Student: The target is a chorismate mutase from Polyangiaceae, possibly just one domain of it: MTDPSVADRHLLERRARIDAIDRALLELVARRRALVADLFLVKHRHHLPLIDPARESTLLEERRAAAERLGVPADLAEHIFQAILDASHAAALAFTPPAASSESPQIEPSDDKPPHRGRSPA

The starting minibinder is: SEEEEEVEEGIEFLRGNIAYIKKMKKSPKKKKYAKYVRLNKKIALRYMARLLERLKKSGNEKLIEKVKELLKEVLQ

Structure prediction before any mutation:
């Protein structure tokens, strides 16, 4: 018979591991969203549509296959990545025409890059 | 001017988007793509609205008319 306080500790430890994994998943999703935003700027510059259904179909097929190699249900992977793609569709709907100088302006002075002073006028 | 260059780039983006929508409509997979056609039309329409807001402030009638012609094309 397991002491209840030992069982509670086991449960809390497992929950903490799951919480850490979930935090890492969200960090990866945030990085992916930033890359998608960059990709939208590239597509805009090359006059391509922001959303490409053939690419999305291939992506979902590839993620299902990768899930199978990892022992993850393929349907779970499809649901996860479909939700991620739906978020990219919302971002595409919010996409605004970029300013011409956003690409390579060179407003440069320089090295104003330290971070926090906001921006140097330059 | 820089604004005119920004808008001309946006017009070219819209032309590419419209061409892709037409390609999806003619695909053997057009039934499968119907949802994406509607999505890309909506993206184009919202982009045009934002472009027109910039153009109204500057009053560039020539570019406004170009965007309006693209609007008619998307709505076909």
């Amino acid at each position: 018979m397991t002491d209840p306080s030992v069982a509670d500790r086991h449960l809390l430890e497992r929950r903490a591991r799951i919480d850490a994994i979930d935090r890492a998943l969200l960090e990866l999703v945030a990085r992916r969203r930033a890359l998608v935003a960059d990709l939208f700027l590239v597509k805009h510059r090359h006059h391509l549509p922001l959303i490409d259904p053939a690419r999305e179909s291939t992506l979902l097929e590839e993620r299902r296959a990768a899930a199978e190699r990892l022992g993850v249900p393929a349907d779970l992977a499809e649901h996860i990545f479909q939700a991620i793609l739906d978020a990219s569709h919302a971002a595409a709907l919010a996409f605004t025409p970029p300013a011409a100088s956003s690409e390579s302006p060179q407003i440069e002075p320089s090295d104003d890059k330290p971070p926090h002073r906001g921006r140097s006028p330059a | 001017s820089e604004e005119e260059e920004e808008v001309e780039e946006g017009i070219e983006f819209l032309r590419g988007n419209i061409a892709y929508i037409k390609k999806m409509k003619k695909s053997p997979k057009k039934k499968k793509y119907a949802k994406y056609v509607r999505l890309n039309k909506k993206i184009a329409l919202r982009y045009m609205a934002r472009l027109l807001e910039r153009l109204k402030k500057s009053g560039n009638e020539k570019l406004i008319e170009k965007v309006k012609e693209l609007l008619k094309e998307v709505l076909q």

How does it sit?

Tutor: Every structure and binding outcome here is computed, and none is measured. The binder's first helix runs along the target from His44 to Pro53, with binder Phe13 against target His44, His47 and Leu50. Its second helix meets target Ile51 and Pro53 and follows the stretch from His89 to Pro97, where binder Arg46, Arg50 and Arg54 hydrogen-bond to the backbone. All edits are to the binder, and each trial builds on the running best.

Student: The first trial makes Tyr33Arg and Arg50Phe in the second helix. Tyr33 touches target Pro53; Arg50 bonds to the backbone of target Leu93 and Phe95 and lies against Ala94, Thr96 and Pro97. Are these edits predicted to be beneficial?

Tutor: No, detrimental. Arg33 still touches Pro53, but Phe50 keeps only Thr96 and Pro97, and binder Arg54 loses Pro97. A phenyl ring cannot donate hydrogen bonds to backbone carbonyls, a plausible cause, though neither edit is tested alone.

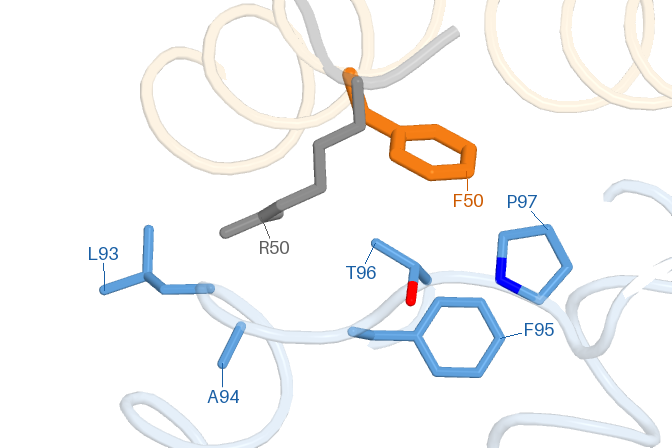
Arg50Phe beside target Leu93 to Pro97, with the old side chain gray, the new one orange and the target's residues blue. Only one of the repeated predictions is pictured each time, with dashes for its possible hydrogen bonds; a bond that most other predictions lack is treated as absent in the text.

Student: Leu39Phe comes with Arg46Gln, both in the second helix. Leu39 rests on target Ile51, His89 and Leu93; Arg46 touches Leu93 and bonds to its backbone. Would they be expected to raise or lower binding?

Tutor: Lower it, most likely, and by a lot. Phe39 keeps the same neighbours, but Gln46 lacks the backbone bond, and binder Arg54 leaves Pro97. The bulkier ring, the missing bond or both may unsettle this helix.

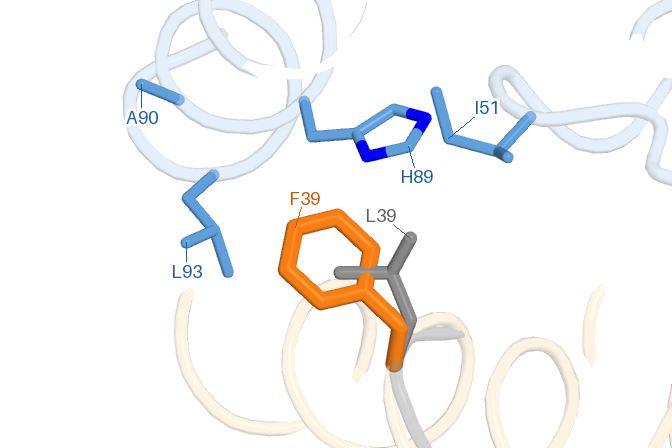
Leu39Phe with target Ile51, His89, Ala90 and Leu93, the old binder laid onto the new pose.

Student: Take Lys42Arg with Arg46Asn. Both old residues lean on target Leu93, and Arg46 has that backbone bond. Tell me whether the variant gains or loses predicted affinity.

Tutor: It gains, and becomes the running best. Arg42 stays against Leu93, Asn46 keeps the bond without the packing, and binder Tyr47 adds target Thr96. The short amide may make that bond with less flexibility to give up, but the edits share the credit.

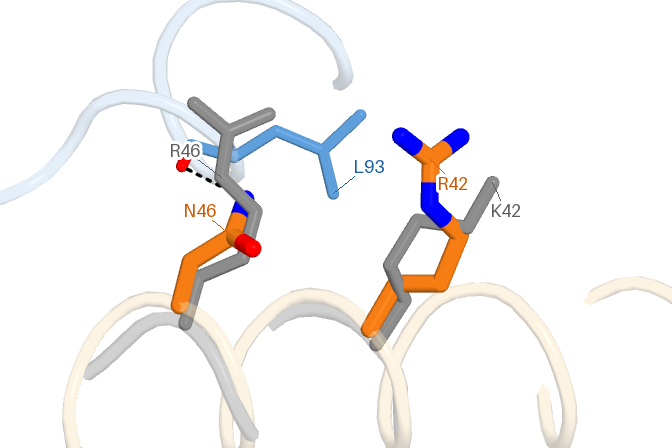
Arg46Asn and Lys42Arg beside target Leu93.

Student: Now Tyr20Ser and Leu52Tyr. Tyr20, in the first helix, covers target Pro49 and Pro53 and bonds to Asp52; Leu52, in the second, has no lasting target contact. Where does this variant stand in predicted binding?

Tutor: About level with the running best, so it is not kept. Ser20 touches only Pro49, Tyr52 makes no steady contact, and binder Lys32 gains a bond to target Ser57. The tyrosine's bond to Asp52 seems dispensable.

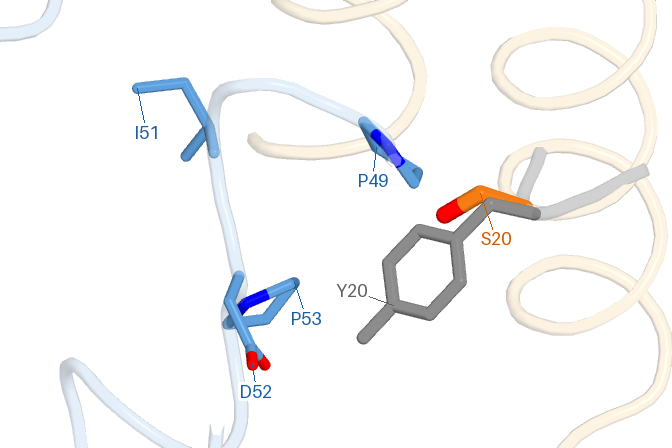
Tyr20Ser with target Pro49, Ile51, Asp52 and Pro53.

Student: Phe13Met replaces the first-helix ring lying against target His44, His47 and Leu50. Which direction does the computed affinity move?

Tutor: Sharply downward. The variant cannot be placed on the target with confidence, so its contacts are unknown. Methionine is hydrophobic but flexible, which suggests this site needs a flat, rigid ring.

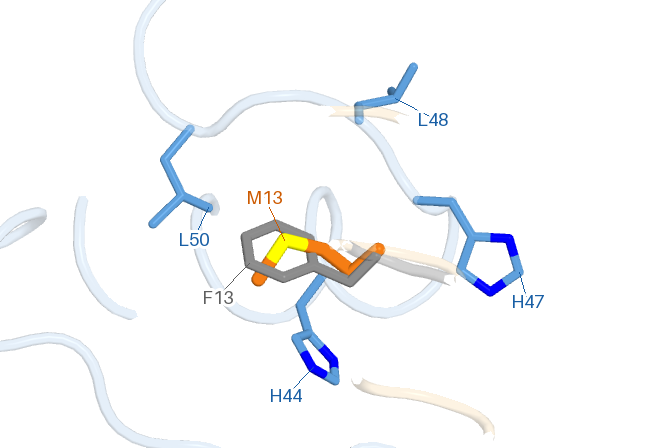
Phe13Met laid onto the earlier pose, with target His44, His47, Leu48 and Leu50.

Student: Lys32Glu and Ile43Leu both alter the second helix. Lys32 grazes target Ser57, and Ile43 sits on Ala92 and Leu93. Can they be regarded as beneficial for modelled binding?

Tutor: No, they are detrimental. Glu32 has no steady contact. Leu43 keeps Ala92 but trades Leu93 for target Leu50 and Ile51, while binder Leu39 loses Ile51 and Leu93. The different branching may disturb this hydrophobic cluster, although the charge reversal could contribute.

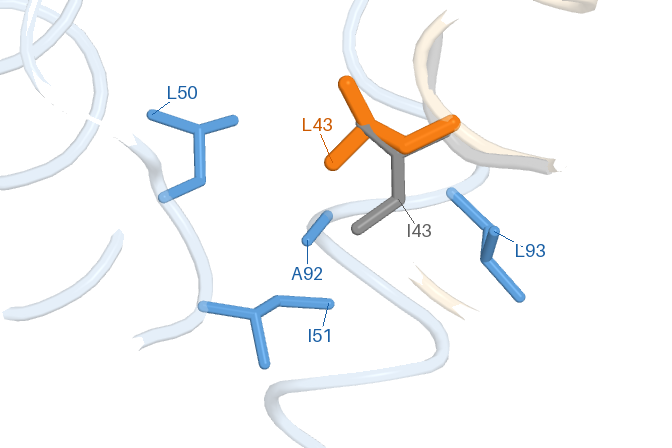
Ile43Leu among target Leu50, Ile51, Ala92 and Leu93.

Student: Glu65Lys changes a third-helix residue with no regular target contact. Would it be expected to raise or lower binding?

Tutor: Neither; binding would likely stay the same, and the edit is dropped. Lys65 also stays off the target, which probably explains why its charge matters little.

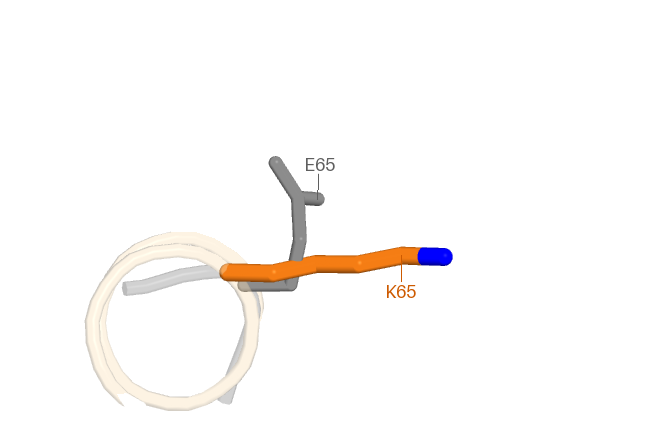
Glu65Lys, with no target residue close enough to draw.

Student: Glu12Ser shortens a first-helix side chain resting on target His47. Does the variant gain or lose predicted affinity?

Tutor: It loses affinity. Ser12 still touches His47, but elsewhere binder Glu6 loses target Ala100, Tyr36 its bond to Glu56, and Arg50 its contact with Pro97. The local contacts don't explain this; serine's weaker preference for helices is one possibility.

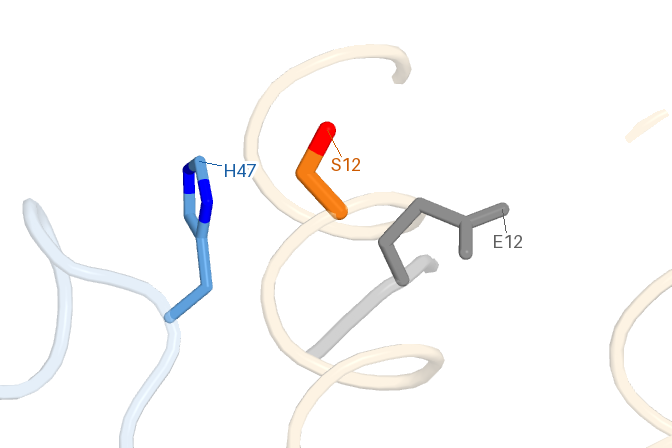
Glu12Ser beside target His47.

Student: Ile43Phe puts a ring where isoleucine meets target Ala92 and Leu93. Where does that stand in the predictions, relative to the running best?

Tutor: Far behind. Phe43 keeps both neighbours and adds target Leu50 and Phe95, while binder Tyr47 loses Thr96. Touching more need not mean fitting better: the ring probably crowds a space suited to isoleucine.

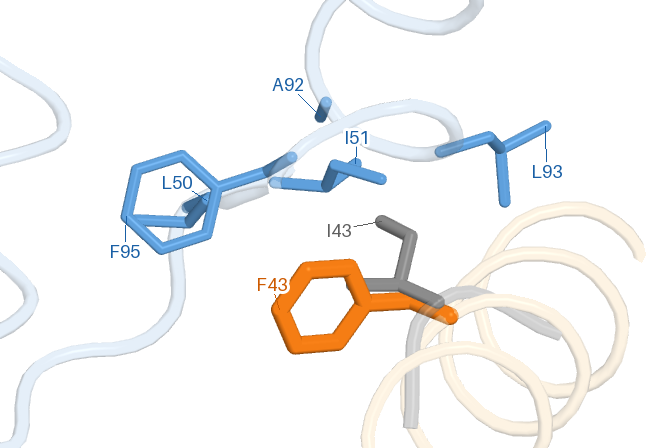
Ile43Phe among target Leu50, Ile51, Ala92, Leu93 and Phe95.

Student: Phe13Ile comes with Ile43Glu, changing the residue on target His44, His47 and Leu50 and the one on Ala92 and Leu93. Which way does predicted affinity move?

Tutor: Steeply downward, with no reliable placement on the target. One edit removes the aromatic ring and the other puts a charge into a hydrophobic patch. Either might be enough.

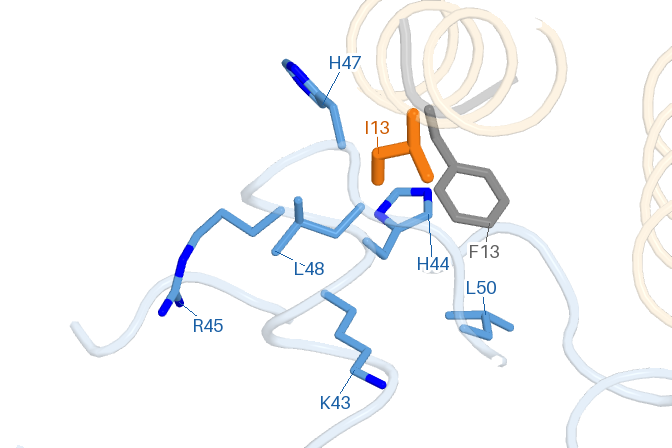
Phe13Ile laid onto the earlier pose, with target residues including His44, His47 and Leu50.

Student: Phe13Tyr is paired with Tyr20Leu. Phe13 has those same partners, while Tyr20 touches target Pro49 and Pro53 and bonds to Asp52. Is this pair predicted to be beneficial?

Tutor: No, it is about neutral and is not carried forward. Tyr13 keeps His44 and Leu50 and exchanges His47 for Leu48. Leu20 touches only Pro49, which binder Asn17 now reaches too. Retaining a ring at position 13 seems to preserve the fit.

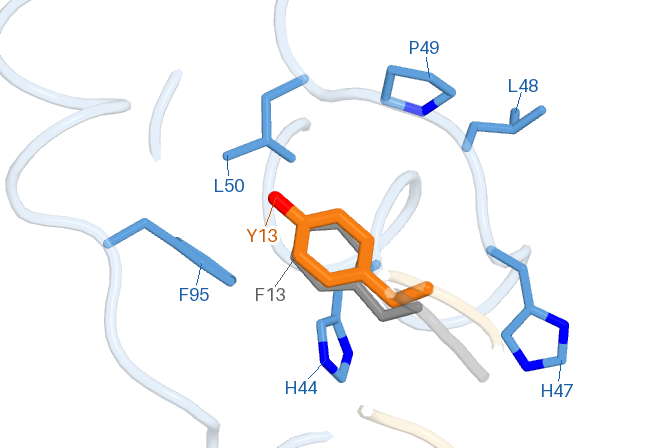
Phe13Tyr with target His44, His47 to Leu50, and Phe95.

Student: Tyr47Leu alters a second-helix residue that bonds to target His44 and lies against it, Phe95, Thr96 and Pro97. Should we expect higher or lower binding?

Tutor: Much lower, most likely. Leu47 retains only Pro97, and binder Tyr20 and Met24 lose target Pro53. Tyrosine appears to bridge separate stretches of the target, which the shorter leucine, lacking a hydroxyl, cannot do.

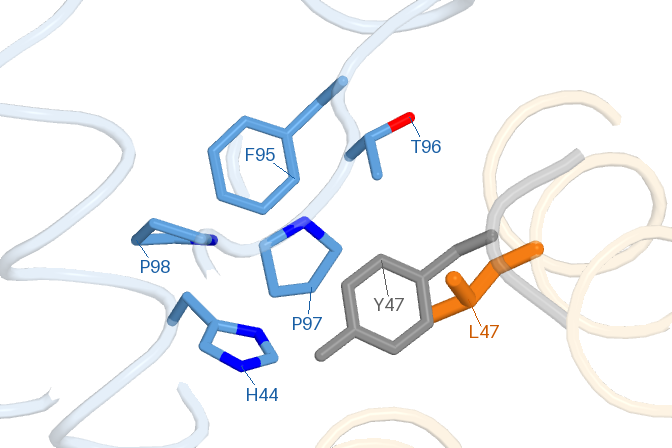
Tyr47Leu with target His44 and Phe95 to Pro98.

Student: Tyr36Thr replaces another second-helix tyrosine, which rests on target Ile51 and Pro53 and bonds to Glu56. Is affinity predicted to be gained or lost?

Tutor: Neither, so the running best stays. Thr36 keeps Ile51 and Pro53 without the Glu56 bond. Binder Tyr20 loses its Asp52 bond, but Asn40 gains one to the Ile51 backbone, so rearrangement may compensate.

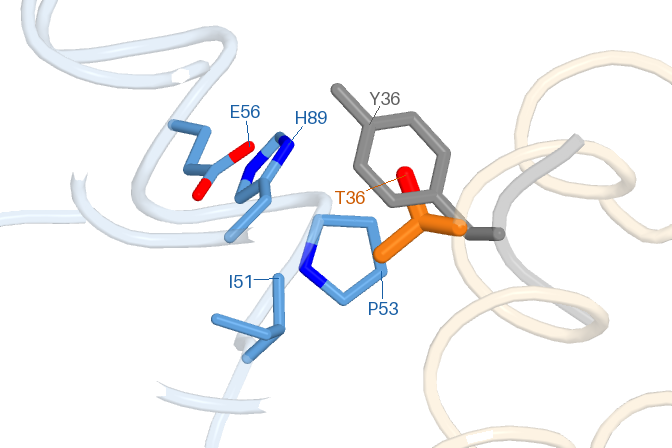
Tyr36Thr with target Ile51, Pro53, Glu56 and His89.

Student: Glu9Arg reverses a charge in the first helix, where Glu9 now lies against target His44. Where does its modelled binding stand?

Tutor: Level with the running best, and it is set aside. Arg9 only brushes target His47, suggesting that the glutamate's contact contributes little.

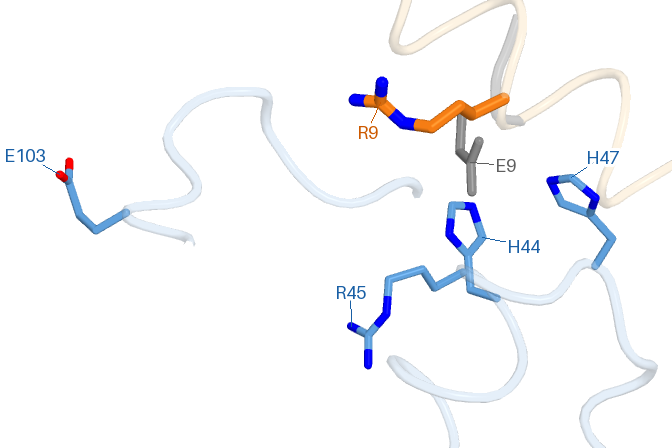
Glu9Arg with target His44, Arg45, His47 and Glu103.

Student: Consider Tyr20Phe with Lys66Gln. Tyr20 touches target Pro49 and Pro53 and bonds to Asp52; Lys66, in the third helix, has no steady target contact. Which direction does predicted affinity take?

Tutor: Upward, and both edits join the running best. Phe20 lies against Pro49, Asp52 and Pro53 with no hydrogen bond, while Gln66 stays off the target. A plain ring may suit the prolines without the cost of stripping water from a hydroxyl, but Gln66 could also contribute.

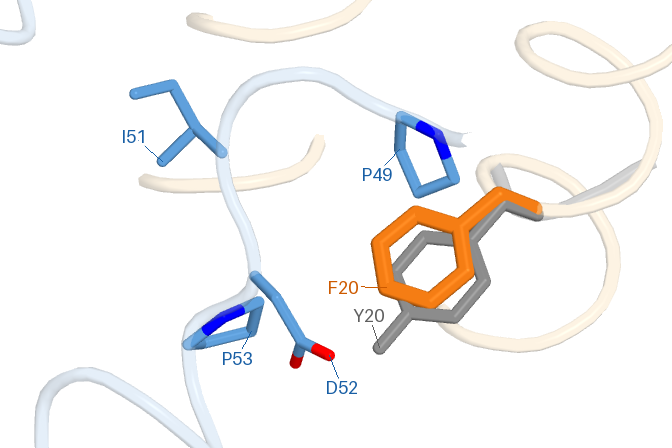
Tyr20Phe with target Pro49, Ile51, Asp52 and Pro53, the old binder laid onto the new pose.

Student: Glu6Ala trims a first-helix residue that touches target Ala99 and Ala100 and bonds to the Ala100 backbone. Can it be regarded as beneficial for predicted binding?

Tutor: Yes, and it is carried forward. Ala6 touches only Ala100, and binder Arg54 loses its packing against Pro97, so the contacts don't account for the gain. Perhaps a small, uncharged, helix-favoring residue sits more easily beside this loop.

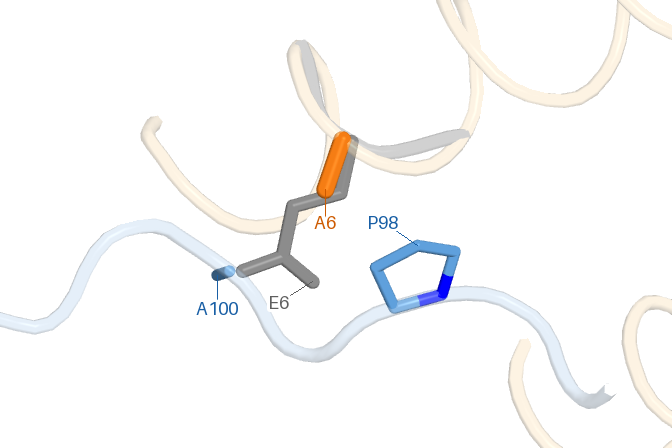
Glu6Ala with target Pro98 and Ala100, the old binder laid onto the new pose.

Student: Gly10Asp comes with Phe13Tyr, both in the first helix. Gly10 just grazes target His44, and Phe13 now rests on His44 and Leu50. Would they be expected to raise or lower binding?

Tutor: Lower it greatly, most likely. Asp10 bonds to His44 and Tyr13 adds His47, while binder Glu9 shifts from His44 to His47 and Arg50 loses Pro97. Tyr13 is tolerated alongside Leu20, so I suspect the charged aspartate in a tight space, though it is not tested alone.

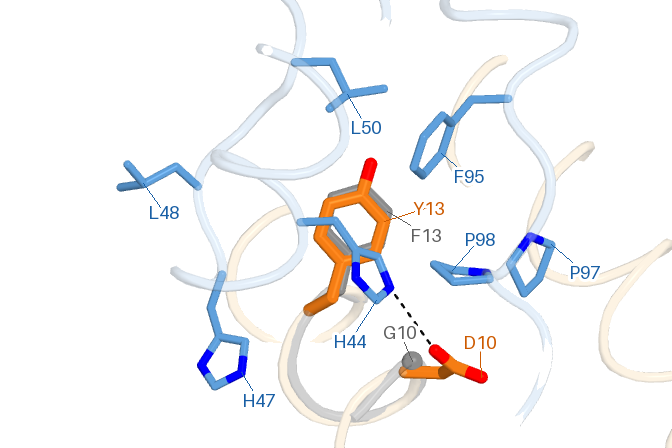
Phe13Tyr and Gly10Asp with target residues including His44, His47, Leu50, Phe95 and Pro97.

Student: Take Gly16Glu with Tyr36His. Gly16, in the first helix, skims target His47; Tyr36 touches Ile51 and Pro53 and bonds to Glu56. Does this variant gain or lose computed affinity?

Tutor: Neither, and it is not kept. Glu16 and binder Phe13 now rest on His47, while His36 keeps Pro53 and the Glu56 bond but loses Ile51. Both positions may be forgiving, or small effects may cancel.

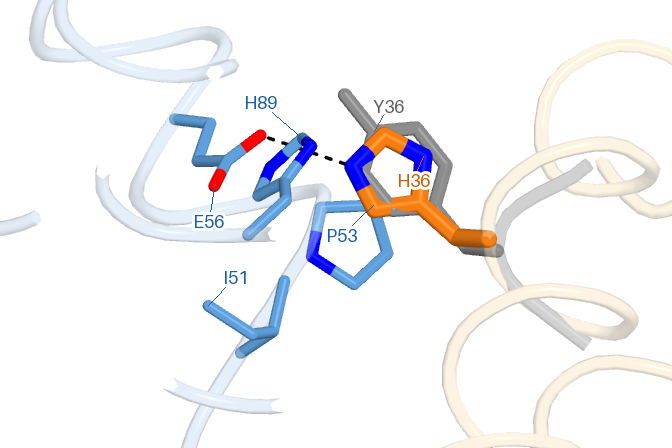
Tyr36His with target Ile51, Pro53, Glu56 and His89.

Student: Which design is best overall?

Tutor: The one carrying Glu6Ala, Tyr20Phe, Lys42Arg, Arg46Asn and Lys66Gln. It is predicted to bind far better than the start, with a confidently modelled interface. Its sequence is: SEEEEAVEEGIEFLRGNIAFIKKMKKSPKKKKYAKYVRLNKRIALNYMARLLERLKKSGNEKLIEQVKELLKEVLQ

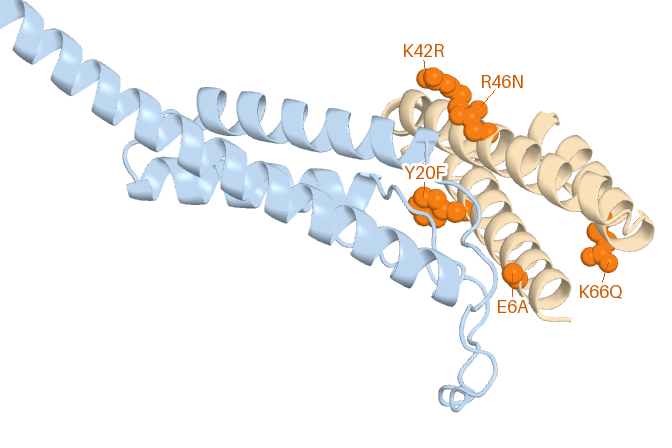
The whole final complex, with the target pale blue, the binder pale orange and the side chains that differ from the start as orange spheres.

Student: So what does this target want from a binder?

Tutor: The predictions favor an aromatic ring at binder position 13, against target His44 and Leu50, and tyrosine at 47, bridging His44 and the Phe95 to Pro97 loop. They favor isoleucine at 43 on target Ala92 and Leu93, with leucine nearby at 39. Hydrogen-bond donors such as binder Asn46 and Arg50 appear to suit the backbone around target Leu93 and Phe95, though that evidence comes from paired edits.

They also favor binder Ala6 and Glu12, and, each as part of a pair, Arg42 and Phe20. Positions 9, 20, 36 and 65 tolerate substitution. The things to avoid are losing the ring at 13 or 47, adding bulk at 43, serine at 12 and probably aspartate at 10. Extra contacts or hydrogen bonds alone do not promise better predicted binding.